# An antibody Fv against a LysR-type HTH protein

The surface this antibody Fv covers is mostly helical and mixes charged side chains with histidines and leucines. It belongs to a bacterial HTH LysR-type domain-containing protein.

Target sequence: MKVRTKVWIEDDRGKVVFGGGREHMLEAIRHLGSMNKAAKALKMSYRALWARIKSTEDRLGAKLVTTRPGGGKASGSSLTPTGKRFLKSFKLLEDSVHQRADKEFDKIFRDKRTNKK

Starting Fv: VH: EVQLVQSGAEVKKPGSSVKVSCKASGGTFSSALFSWVRQAPGQGLEWMGGYLTSAKAANYAQKFQGRVTITADESTSTAYMELSSLRSEDTAVYYCARGPDRYKDPDASGSRAMAYWGQGTLVTVSS VL: DIQMTQSPSSLSASVGDRVTITCRASQSVENYLNWYQQKPGKAPKLLIYDASNLQSGVPSRFSGSGSGTDFTLTISSLQPEDFATYYCQQDNSSPWTFGQGTKLEIK

Backbone model:
């Protein structure tokens, strides 16, 4: 048996700001350098990807993705410095929570053997 | 223990292709960023591209675009790099590497640093 | 492409010395700069990630500092096993790029 966890961030009204789905979207954008390529890789439309990112940006009040204006390719995209920091912070939060869950799971479910001497 | 084990050395003729395998164990394969890095004899390190397993997608350095294909097989926990149209200047040691494991390296989570490396695969292209 | 320039290209030092290697990026890489050690015939080994974080299992005599374009790897008291080639590498922007290397030799 193995424990698994899921983490997401809500605003004060209970609306989802960020979670595993948007984490994967930002990762793909960062890795591929293009919202178009990221959408293709994640099997979603460009418009759906854009809307999800925009929704998070609006709720955070900060840009997470930047596009390159003027003479560059229209599909050129990267994360802003804020976007990179937010993505890293969310990964640390997720992994910290999971490490604690693994430790507690082992303690409660696997580590029940008593070493009696 | 996260380990990367690569396929053995190869000798190739100019114009041919080589496919190097990198079997991963001890880490989480589905949330990994694999990289391929080469080193010509007596030279420095050169990043060729990477594969983000969560997106099932590769990104390539422009220098290799069109000649390199990076893939992975989740069922065997194996990453692959194929380089085509080989030339003598492609003679190098080819390394696979991966980022920190989300569960084994929690302090390094979110970093894209190459935390684990394979042993390297010498590919010799003789003309 | 972001060019990474290391200084010095080579350096001779004695056991116990304090050694400083620098890395300059042609444009800002923020803190997305890593340091690797490589010994002859071996794969590189991660020492420092994200400019200043010590990788697990790496001795505390290694430290990194800097941000933006200028970065430093410091070995506070050189040990016999530290004679190797050191590389900086940025992962801020594709393609990821390495410095040309700094060979650290005994003497």

All structures and binding outcomes here are computed, and none has been measured. Numbering runs sequentially along each chain rather than by an antibody scheme. Each mutant is made from, and compared with, the best design so far, called the working design.

## 1. Heavy-chain p.Ser109Trp

Q: Ser109 in CDR-H3 lies against target Lys91, Leu92 and Asp95 and hydrogen-bonds to the aspartate. Is p.Ser109Trp worth making?

A: Probably not; binding is predicted to fall sharply. The mutant cannot be placed reliably on the target. Tryptophan is presumably too large for this spot.

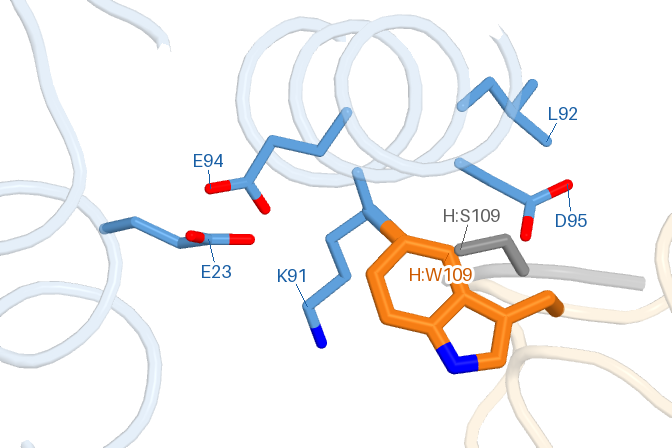
Heavy-chain p.Ser109Trp, old side chain gray and new orange, with target Lys91, Leu92 and Asp95 in blue. Throughout, dashed lines are the polar contacts of just the one model drawn; a bond that most other predictions lack is treated as absent in the text.

## 2. Heavy-chain p.Ala57Ile

Q: Ala57 in CDR-H2 touches target Leu32, and its backbone hydrogen-bonds to target His31. How does p.Ala57Ile affect the favourability of binding?

A: Predicted favourability drops steeply, and no dependable binding arrangement emerges. A branched side chain may prevent the close approach that the backbone bond needs.

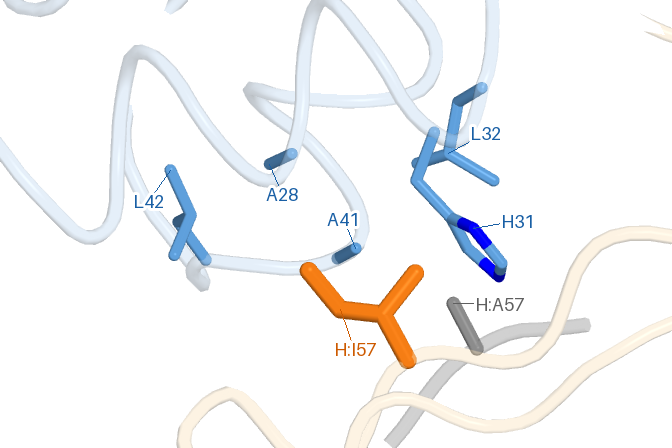
Heavy-chain p.Ala57Ile with target His31, Leu32 and Leu42.

## 3. Heavy-chain p.Leu52Asn

Q: Leu52 in CDR-H2 rests on target Glu27 and His31. True or false: p.Leu52Asn changes binding very little.

A: False; predicted binding deteriorates greatly. The new contacts are uncertain, but polar asparagine is probably a poor replacement for leucine's nonpolar surface.

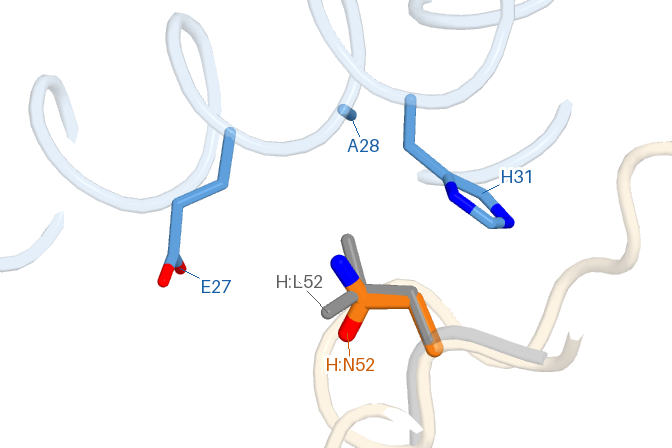
Heavy-chain p.Leu52Asn, laid onto the earlier design's pose, with target Glu27, Ala28 and His31.

## 4. Heavy-chain p.Ala58Asn

Q: Ala58 in CDR-H2 only grazes target His31 and Leu32. Is p.Ala58Asn bad news for binding?

A: Yes, binding is expected to suffer. Asparagine brushes the same residues just as lightly, so the contacts do not explain the loss.

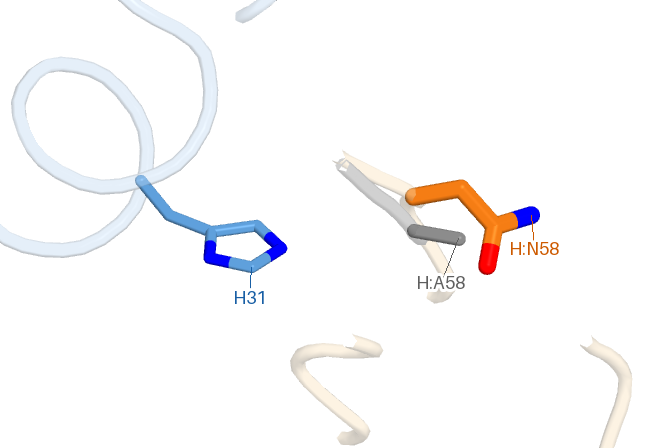
Heavy-chain p.Ala58Asn with target His31.

## 5. Heavy-chain p.Gly50His

Q: The backbone of Gly50 in CDR-H2 hydrogen-bonds to target His31. Is p.Gly50His worthwhile?

A: Probably not; predicted binding falls. The new histidine meets target His31 and bonds to its backbone, and other contacts appear nearby. However, heavy-chain Ala57 loses its bond to His31, heavy-chain Asn59 its packing there, and heavy-chain Leu52 its contact with target Glu27. Accommodating the ring may cost more than it returns.

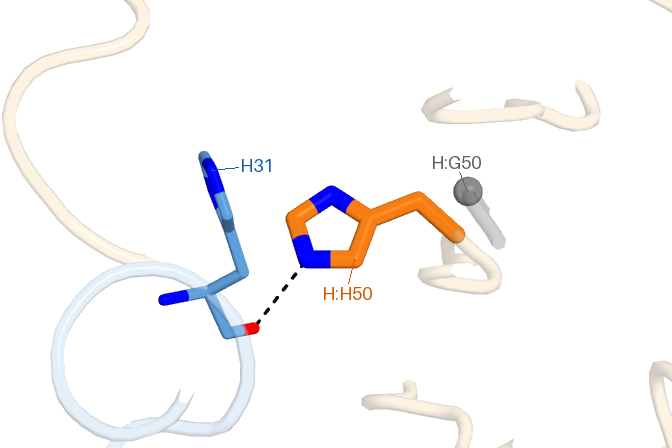
Heavy-chain p.Gly50His with target His31.

## 6. Heavy-chain p.Arg112Glu

Q: Arg112 in CDR-H3 sits against target Arg30, although both are positively charged. What does p.Arg112Glu do to the favourability of binding?

A: It is predicted to stay about the same. Glutamate forms a salt bridge with target Arg30 and a hydrogen bond to target His31, while heavy-chain Gly50 and Ala57 lose their backbone bonds to that histidine. Gains and losses may cancel, and the working design keeps arginine.

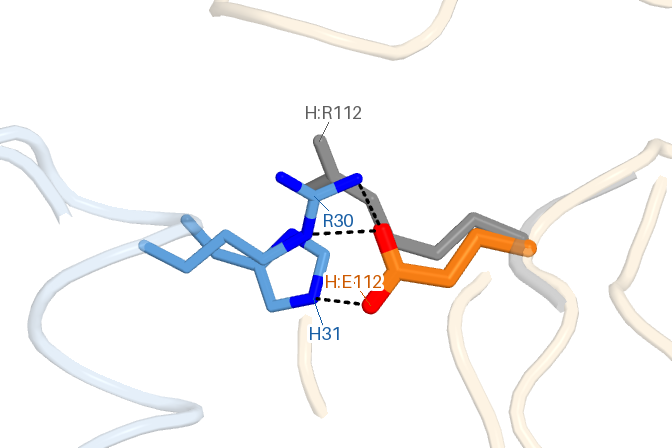
Heavy-chain p.Arg112Glu with target Arg30 and His31.

## 7. Heavy-chain p.Arg112Trp

Q: True or false: p.Arg112Trp, replacing that same arginine beside target Arg30, makes little difference to binding.

A: True, as modelled. Tryptophan spreads across target Glu27, Arg30 and His31, and light-chain Asp91 gains a salt bridge to Arg30. The contacts do not reveal why this brings no benefit, and the substitution is not kept.

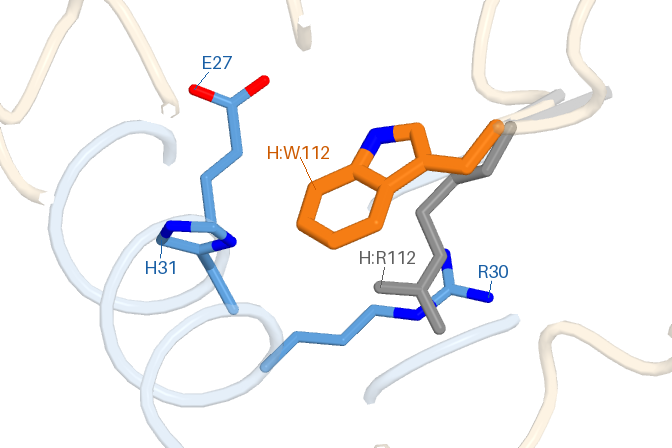
Heavy-chain p.Arg112Trp with target Glu27, Arg30 and His31.

## 8. Heavy-chain p.Asp107Glu

Q: Asp107 in CDR-H3 makes only glancing contact with target Leu92. Does p.Asp107Glu spell trouble?

A: No, the prediction is neutral. Glutamate keeps the charge and finds no lasting partner on the target, suggesting a peripheral position. Aspartate stays.

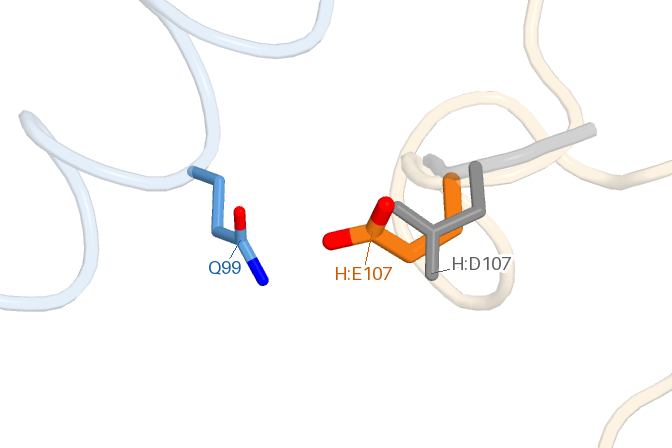
Heavy-chain p.Asp107Glu with target Gln99.

## 9. Heavy-chain p.Pro106Ser

Q: Pro106 in CDR-H3 leans on target Gln99. Is p.Pro106Ser worth a try?

A: Probably, yes. A gain in binding is predicted. Serine hydrogen-bonds to Gln99, and its hydroxyl likely suits that polar amide better than proline's ring does. The substitution enters the working design.

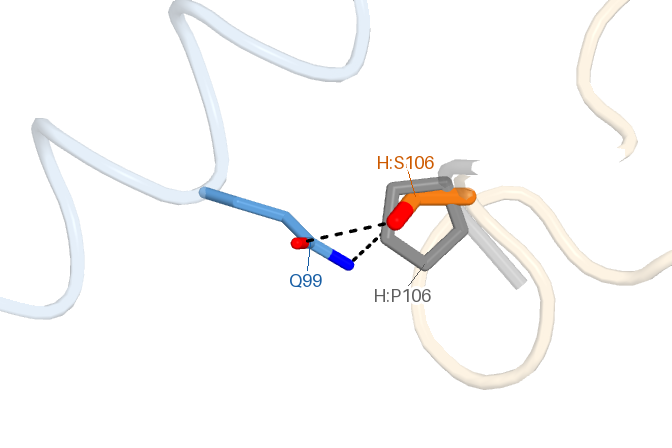
Heavy-chain p.Pro106Ser with target Gln99.

## 10. Heavy-chain p.Gly110Asn

Q: Gly110 in CDR-H3 scarcely reaches target Lys88 and Lys91. How does the favourability of binding respond to p.Gly110Asn?

A: It is computed to go far down. Asparagine presses against both lysines, but neighbouring heavy-chain Ser109 loses its packing with target Leu92 and Asp95. The added side chain may push the loop out of position.

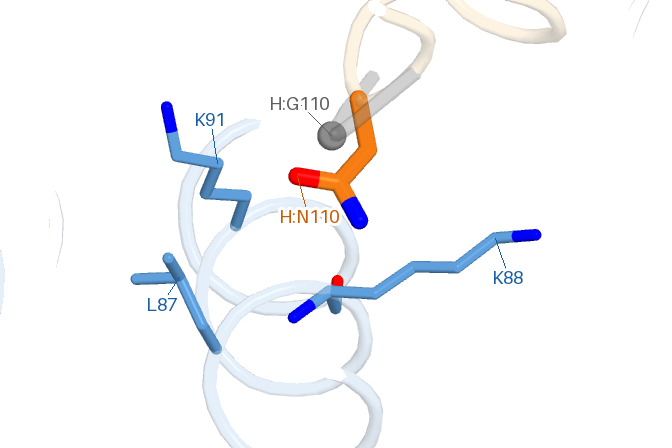
Heavy-chain p.Gly110Asn with target Leu87, Lys88 and Lys91.

## 11. Heavy-chain p.Ser109Arg

Q: In the working design, Ser109 contacts target Leu92 and Asp95 and hydrogen-bonds to the latter. True or false: p.Ser109Arg leaves binding much as it is.

A: False; modelled binding deteriorates. Arginine merely skims target Lys88 and Leu92. Target Asp95 loses both the serine's hydrogen bond and its salt bridge with heavy-chain Arg102. As with tryptophan, size is the likely obstacle.

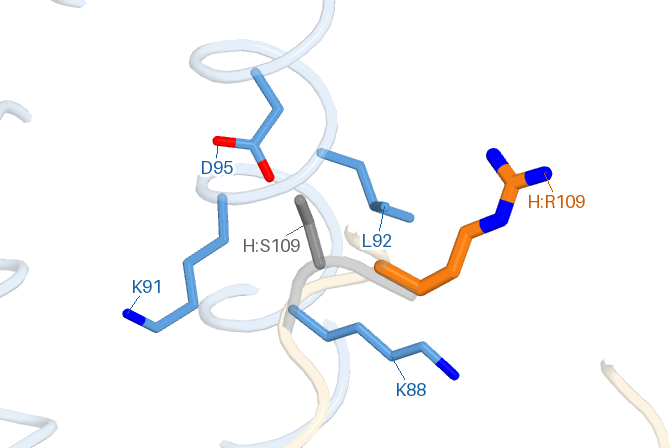
Heavy-chain p.Ser109Arg with target Lys88, Leu92 and Asp95.

## 12. Light-chain p.Tyr32Trp

Q: Tyr32 in CDR-L1 lies against target Lys84. Frankly, is p.Tyr32Trp bad news?

A: No, good news: predicted binding rises. Tryptophan keeps that contact and also reaches target Lys88, probably because its broader ring can cover the hydrocarbon stems of both lysines. It joins heavy-chain Ser106 in the working design.

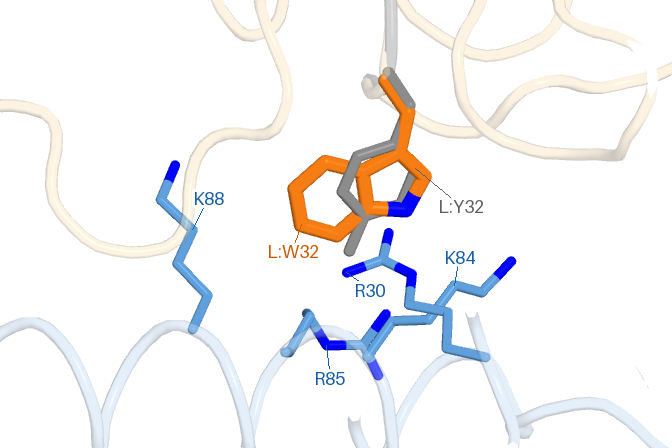
Light-chain p.Tyr32Trp with target Lys84 and Lys88.

## 13. Heavy-chain p.Arg112Asp

Q: Arg112 still rests against the like-charged target Arg30. Would p.Arg112Asp pay off?

A: Probably not; binding is predicted to weaken. Aspartate forms a salt bridge with Arg30 and bonds to target His31, but that histidine loses its bond to heavy-chain Ala57 and its packing with heavy-chain Leu52 and Asn59. Glutamate spares this packing, which may explain its milder effect, though it is tested in an earlier working design.

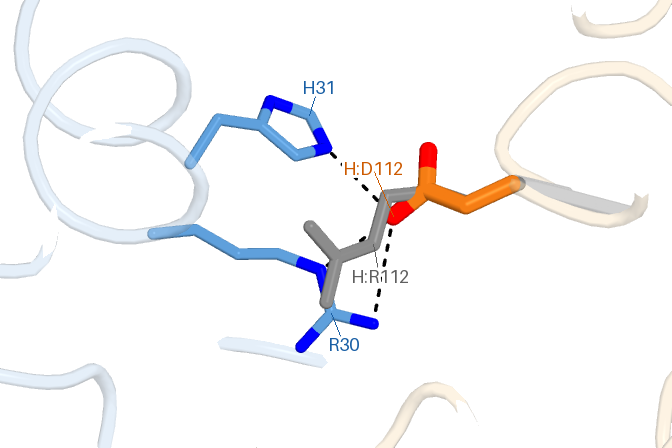
Heavy-chain p.Arg112Asp with target Arg30 and His31.

## 14. Heavy-chain p.Arg112Tyr

Q: How is the favourability of binding affected when p.Arg112Tyr replaces the arginine touching target Arg30?

A: It is predicted to go down. Tyrosine still touches Arg30, light-chain Asp91 gains a backbone bond to it, and heavy-chain Leu33 and Asn59 gain contacts with target His31 and Leu32, respectively. These contacts leave the decline unexplained.

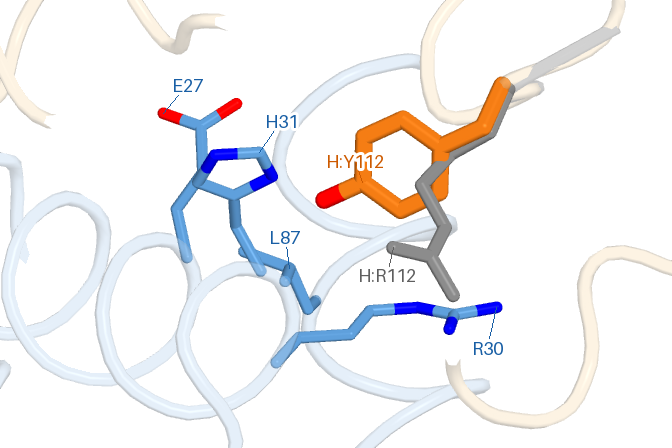
Heavy-chain p.Arg112Tyr with target Glu27, Arg30 and His31.

## What this target wants

The best design carries heavy-chain p.Pro106Ser and light-chain p.Tyr32Trp, and is predicted to bind far better than the starting Fv.

Final Fv: VH: EVQLVQSGAEVKKPGSSVKVSCKASGGTFSSALFSWVRQAPGQGLEWMGGYLTSAKAANYAQKFQGRVTITADESTSTAYMELSSLRSEDTAVYYCARGPDRYKDSDASGSRAMAYWGQGTLVTVSS VL: DIQMTQSPSSLSASVGDRVTITCRASQSVENWLNWYQQKPGKAPKLLIYDASNLQSGVPSRFSGSGSGTDFTLTISSLQPEDFATYYCQQDNSSPWTFGQGTKLEIK

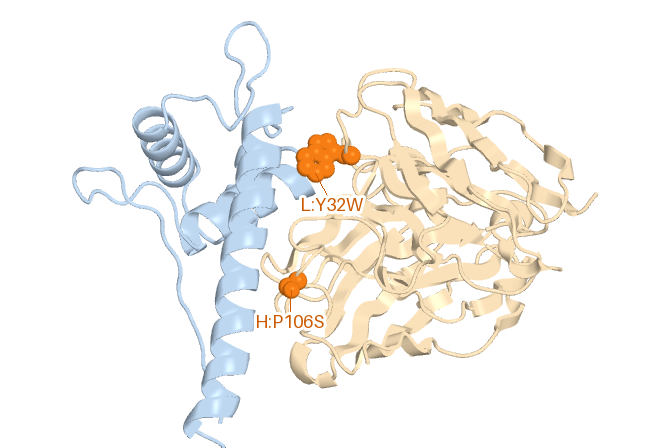
The final complex, with the target pale blue, the binder pale orange, and heavy-chain Ser106 and light-chain Trp32 as orange spheres.

Around target His31, the predictions favour keeping CDR-H2 as it starts, with nonpolar heavy-chain Leu52 and small residues at heavy-chain positions 50, 57 and 58. Heavy-chain Asn59 adds a hydrogen bond to the target backbone there.

Along target Lys91 to Gln99, they favour small hydroxyl side chains at heavy-chain positions 106 and 109, and glycine at 110. Alongside these, heavy-chain Arg102 pairs with target Asp95, and heavy-chain Tyr103 rests on target His98. At target Lys84 and Lys88, they favour a broad aromatic ring at light-chain position 32, accompanied by salt bridges from light-chain Glu30 and Asp50.

The predictions argue against adding bulk where the loops approach the target closely, and against new contacts that displace existing ones. Even the like-charge pairing at heavy-chain Arg112 offers no easy gain, since none of the acidic or aromatic replacements tried improves predicted binding.